Our target was a PepSY domain-containing protein from Pseudomonadota: MTLLALSFGAFASTYDGECTNQPQSKWMSPADVKAKFETQGYSVGKVKTGGSCYEVYAKDKNGKKVELFVNPVDASVVGRAGKK

Our starting point was an 81-residue minibinder: QNQLQQYKDFLDEMQMVLWDDGAYNEIRRMGVSPQQMRDVIRYLYQDLRELQQNGGDEDSIRFTRNLIRKARRILRRLQQQ

Modelled complex:
Amino acid sequence: MTLLALSFGAFASTYDGECTNQPQSKWMSPADVKAKFETQGYSVGKVKTGGSCYEVYAKDKNGKKVELFVNPVDASVVGRAGKK
Amino acid sequence: QNQLQQYKDFLDEMQMVLWDDGAYNEIRRMGVSPQQMRDVIRYLYQDLRELQQNGGDEDSIRFTRNLIRKARRILRRLQQQ
């Protein structure tokens, strides 16, 4: 009975594909990825590894919360959580 | 089935709710139970361990610890009713 609180921000969209086939030795560090997104105006909460992607939890320059799936080799955005 | 995916989506959403000011009021409005908050806390501890094991940066670790601390405070308030 844990399903009562279907609510706010439950926009179920997940990226479950591949971000890169390059080995982790080629990946940018999480700190460098964070710094790159902050230069672009994001406020980064955390960067975690998810398979072949980094998952970046951040707020954009308007304060909107986003979860980004990121190619760890070059910090390019591959996808976003949330959808419809 | 879809219930597992919906629960995972809830756990992910709660991280964003906890990040904001006014999280307690929003959690009350959402009708989140103390047991659901315990599940959120358990999920965040898993995230913390994975960050520590996979070379997560210091800022990400601190962010996750802060969310855990905030979630524990909210759980205590929910239990006081």

The site centered on the target's strands, where lysines K46, K48, K59 and K65 lay among G45, Y57 and their neighbors, with helical K34 and an N-terminal loop on the flanks. The binder approached mainly with helices 1, 3 and 4. All structures and binding effects here were model predictions, and experiments might show otherwise.

## Design 1: the helix 4 aspartate

We began with E50->R/D59->A, which reduced predicted target engagement relative to the starting sequence, our initial working design. Binder position 50 made no lasting contact either way. A59 still rested against the target's K34, but without the aspartate's salt bridge, plausibly the cost here.

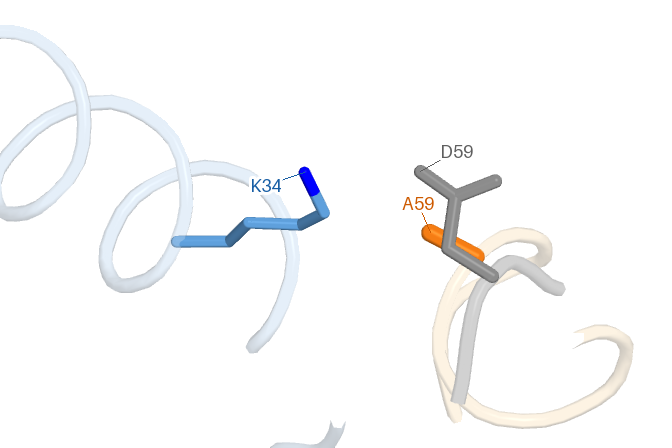
D59->A beside target K34, with the old side chain gray, the new one orange and target residues blue. Here and below, any dashes link polar atoms that lie close in one sampled model; only those that persist from model to model count as bonds in the text.

## Design 2: two aromatics

With F10->Y/E26->F, predicted binding held about level. Neither binder position touched the target consistently, before or after, so the new hydroxyl and ring apparently had little to work with. The working design stayed.

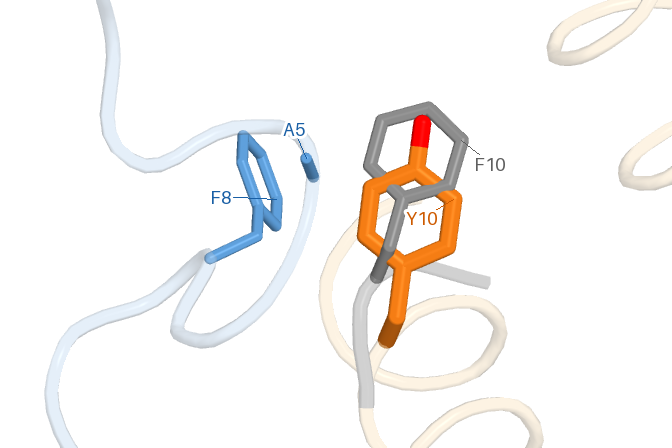
F10->Y with target A5 and F8.

## Design 3: a branched side chain at 59

F10->Y/D59->I greatly weakened predicted binding. The binder's Y10 reached target L4, but I59 met K34 without a salt bridge. The pose shifted, and binder D20 and D57 lost their packing against K65 and A31. Since F10->Y had just been tolerated, suspicion fell on removing the acid again.

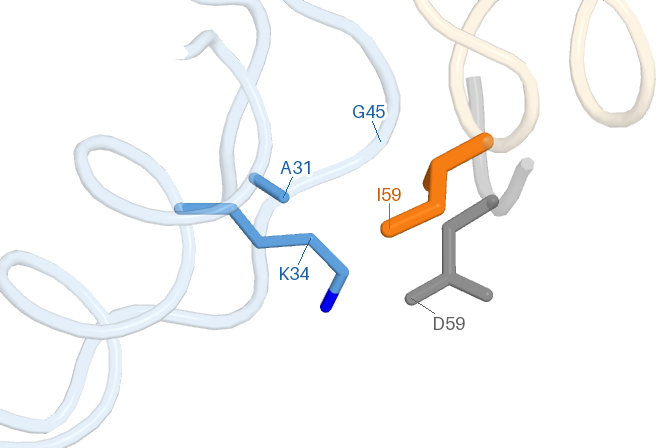
D59->I with target A31, K34 and G45.

## Design 4: tyrosines at 16 and 60

One would expect the M16->Y/S60->Y variant to bind far more weakly than the working design. The binder's M16 had nestled against target Y57, K65, V66 and E67, while S60 had hydrogen-bonded to the V47 backbone. The variant had no reliable pose, so we could not see which tyrosine was the trouble.

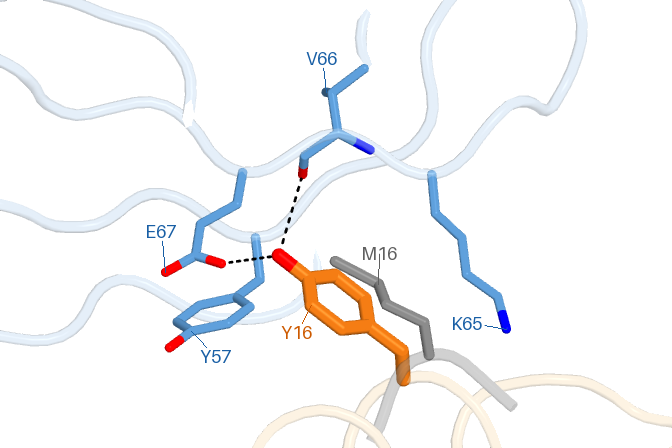
M16->Y with target Y57, K65, V66 and E67.

## Design 5: tyrosines at 13 and 16

Given E13->Y/M16->Y, the model expected improved binding, and this became the working design. The binder's Y16 still lay against target Y57 and K65, and added hydrogen bonds to the backbone of V66 and E67, something methionine had not offered. The pose shifted, and binder D20 stopped packing against K65. Y13 found no stable partner, so Y16 looked the likelier contributor, though it was not isolated. In hindsight, S60->Y became the suspect in design 4.

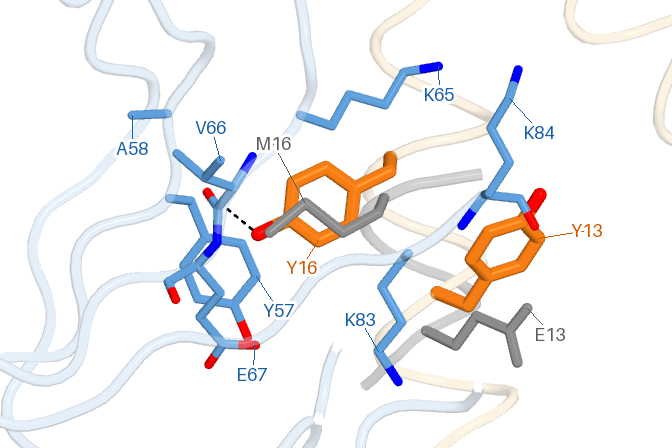
M16->Y/E13->Y with target Y57, A58, K65, V66, E67 and K83.

## Design 6: a leucine and a glutamate

The D9->L/W19->E variant was predicted to associate far less readily than the working design. The binder's W19 had spread across target G45, Y57, A58 and K59. Glutamate kept only a salt bridge to K59, while binder D20 lost its own bridge to that lysine. L9 traded a hydrogen bond with target S13 for contact with A12. A charge pair seemed a poor substitute for a broad ring.

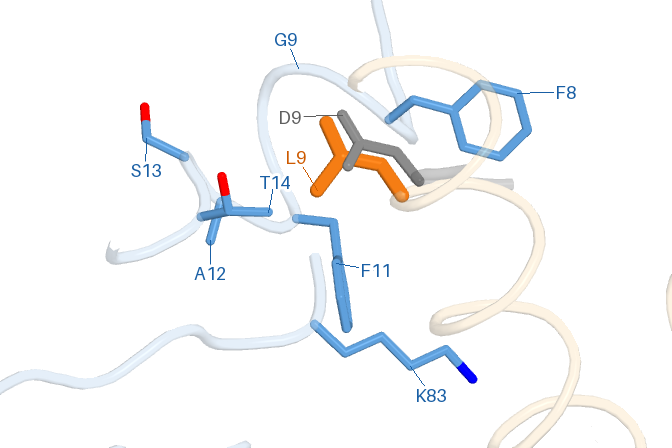
D9->L with target F11, A12 and S13.

## Design 7: longer acids

D12->E/D47->E left predicted engagement comparable, and we kept the working design. The binder's E47 preserved the salt bridges to target K46 and K48, suggesting that either length of acid served. E12 lost the hydrogen bond to Y57 and remained near the like-charged E67, with no evident net penalty.

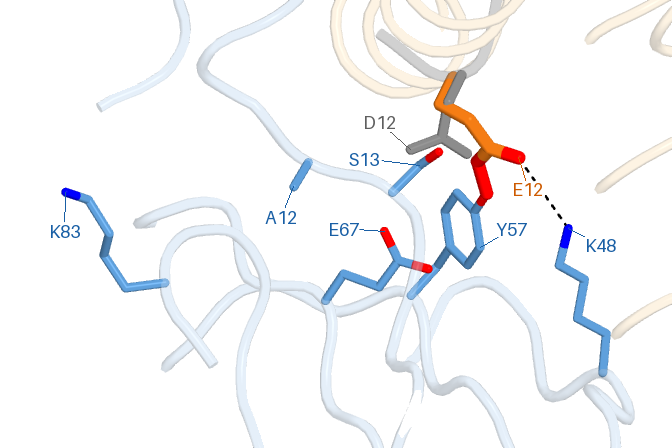
D12->E with target S13, K48, Y57 and E67.

## Design 8: two tryptophans

Predicted binding improved with Y13->W/F63->W, and both edits were carried forward. Where the binder's Y13 had lacked a partner, W13 reached target F8, K65 and K83. An indole can lie against both another ring and the hydrocarbon stems of lysines. W63 covered G45 and K46, as phenylalanine had. The new contacts pointed toward position 13, but the two edits shared the result.

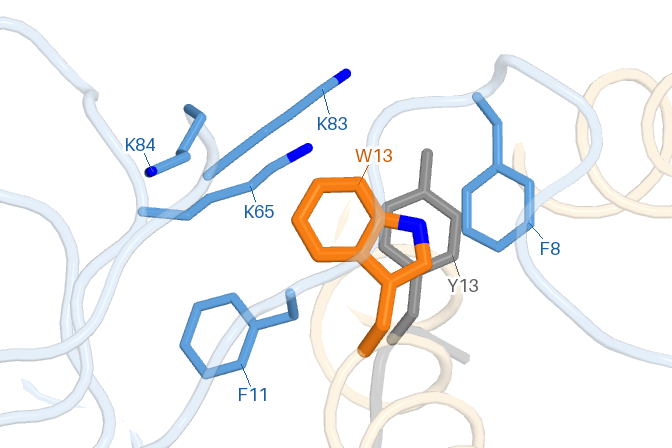
Y13->W with target F8, K65 and K83.

## Design 9: an aspartate at 19

W19->D/E50->Y sharply weakened predicted binding, leaving no trustworthy pose. The binder's W19 had covered target V44, G45, A58 and K59, whereas E50 had stood clear. A short, charged aspartate could hardly cover that surface, making it the likelier cause.

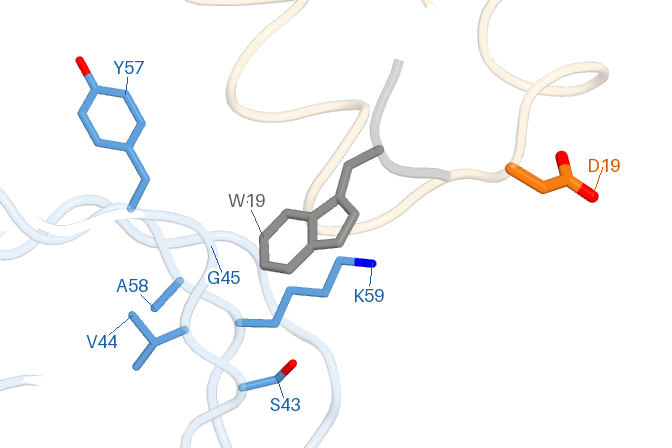
W19->D, laid onto the earlier pose, with target V44, G45, A58 and K59.

## Design 10: two positive charges

We would expect D9->R/W63->K to bind much less tightly than the working design. The binder's K63 hydrogen-bonded to the target's V44 backbone, but left K46 and brought positive charge near K34. Position 9 moved from target F11 to F8, and binder W13, W19 and L51 lost contact with K83, V44 and K48, respectively. Swapping a ring for a cation probably suited this lysine-rich face badly.

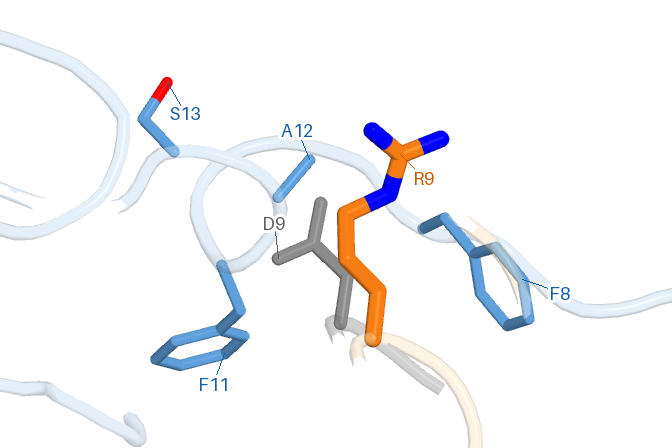
D9->R with target F8, F11, A12 and S13.

## Design 11: a glycine and a serine

For G55->V/S60->A, the model expected greatly diminished binding. The binder's A60 still touched target K46, but had no hydroxyl for the V47 backbone. G55 had only grazed target P30, and valine made no persistent contact. Glycine allows loop conformations that valine resists, so either edit could have been responsible.

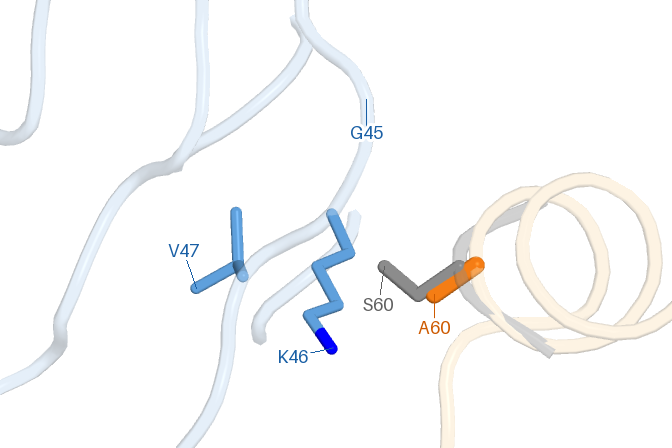
S60->A with target G45, K46 and V47.

## Design 12: hydrophobic loop residues

The D20->V/G55->F variant was predicted to associate much less readily. The binder's V20 touched target K65 but gave up salt bridges to K59 and K65, while F55 settled against P30. The pose shifted: binder D12 gained a bridge to K48, but D12 and Y16 lost their hold on Y57, and W13 left K65. The missing acid and the missing glycine were both plausible causes.

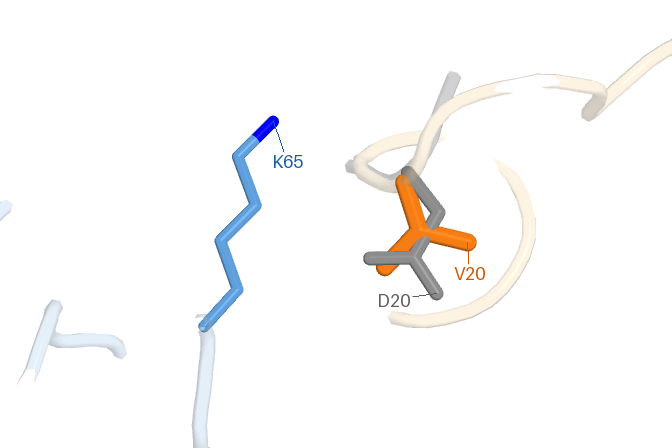
D20->V beside target K65, with the old binder laid onto the new pose.

## Design 13: toward the target's N-terminus

Engagement with M30->L/Q36->Y was computed to be about the same, so neither edit was kept. Both binder positions acquired contacts, L30 with target F8 and Y36 with M1 and L3. Those contacts did not explain the flat result, though a chain end may be too mobile to offer much.

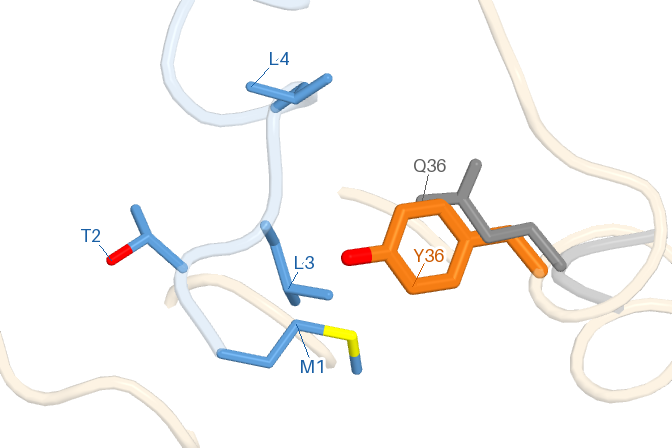
Q36->Y with target M1, T2, L3 and L4.

## Design 14: neighbors on helix 1

With Q15->H/Y16->E, predicted binding fell steeply. The binder's H15 kept the hydrogen bond to target K46 and added contact with Y57. E16, however, retained only K65, losing the tyrosine's packing on Y57 and its backbone hydrogen bonds, by then to A58 and V66. The pose moved, and binder W13 left K65. Losing the tyrosine seemed the main cost.

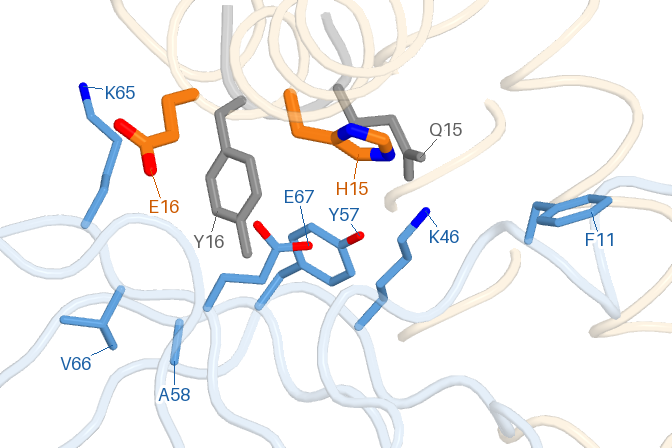
Y16->E/Q15->H with target K46, Y57, A58, K65 and V66.

## Design 15: exchanging rings

W13->Y/Y16->W weakened predicted binding, though less severely. The binder's W16 fitted against target Y57, K65, V66 and E67, but made none of the tyrosine's backbone hydrogen bonds. Y13 kept F8 and reached K84 while losing K65 and K83, and binder W19 slipped off V44. Which ring sat where evidently mattered.

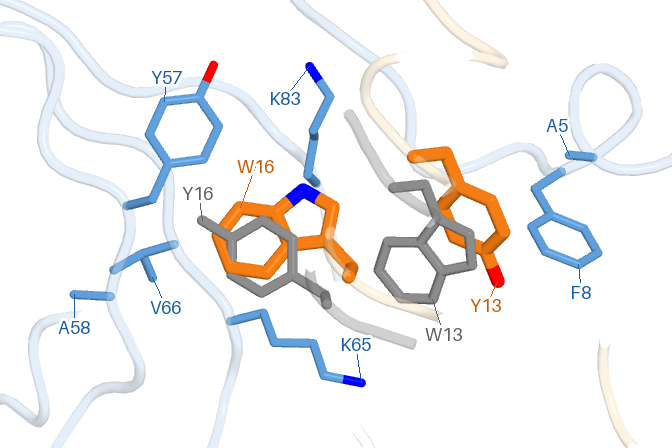
Y16->W/W13->Y with target F8, Y57, K65, V66 and K83.

## Design 16: an isoleucine at 19

One would expect D9->E/W19->I to bind far more weakly than the working design. The binder's I19 merely brushed target K59, abandoning V44, G45 and A58. E9 left F11 and scarcely reached S13, and binder W13 lost K65. Hydrophobicity alone seemed insufficient at 19, although every replacement there came with a second edit.

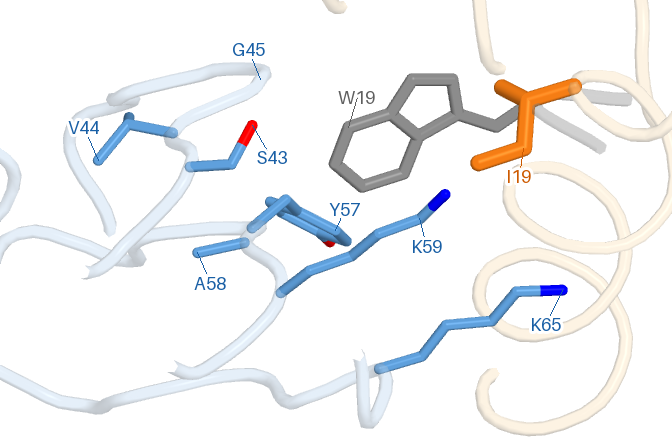
W19->I with target V44, G45, A58 and K59.

## What the target wanted

The best was design 8, carrying E13->W/M16->Y/F63->W, with a confidently modelled interface and far better predicted binding than the start: QNQLQQYKDFLDWMQYVLWDDGAYNEIRRMGVSPQQMRDVIRYLYQDLRELQQNGGDEDSIRWTRNLIRKARRILRRLQQQ

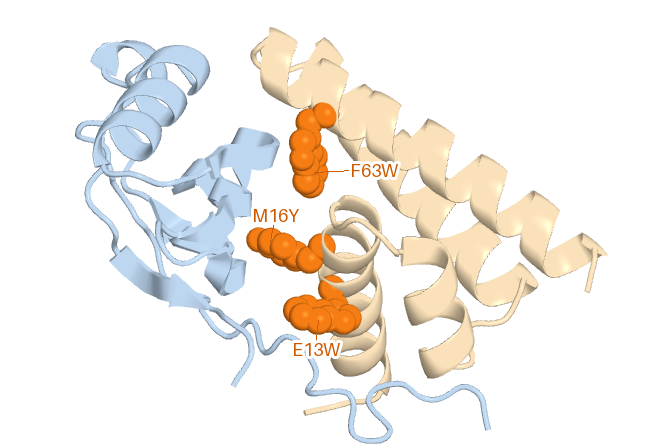
The whole final complex, with the target pale blue, the binder pale orange and side chains that differ from the start as orange spheres.

With edits always paired, lessons about single positions remained inferences. The predictions favored aromatics along binder helix 1: tryptophan at 13 against target F8, K65 and K83, tyrosine at 16 against Y57 with hydrogen bonds to the strand backbone, and tryptophan at 19 across V44, G45, A58 and K59. On helix 4, they favored a large ring at 63 over G45 and K46, and a small serine at 60 to reach the V47 backbone.

Around these, they favored binder acids facing target lysines: D20 toward K59 and K65, aspartate or glutamate at 47 toward K46 and K48, and D59 toward K34. They argued against removing those acids, replacing the rings with charged or aliphatic side chains, bringing positive charge near K34, or putting bulk at binder G55. Extra contacts with the target's N-terminal tip brought no predicted gain.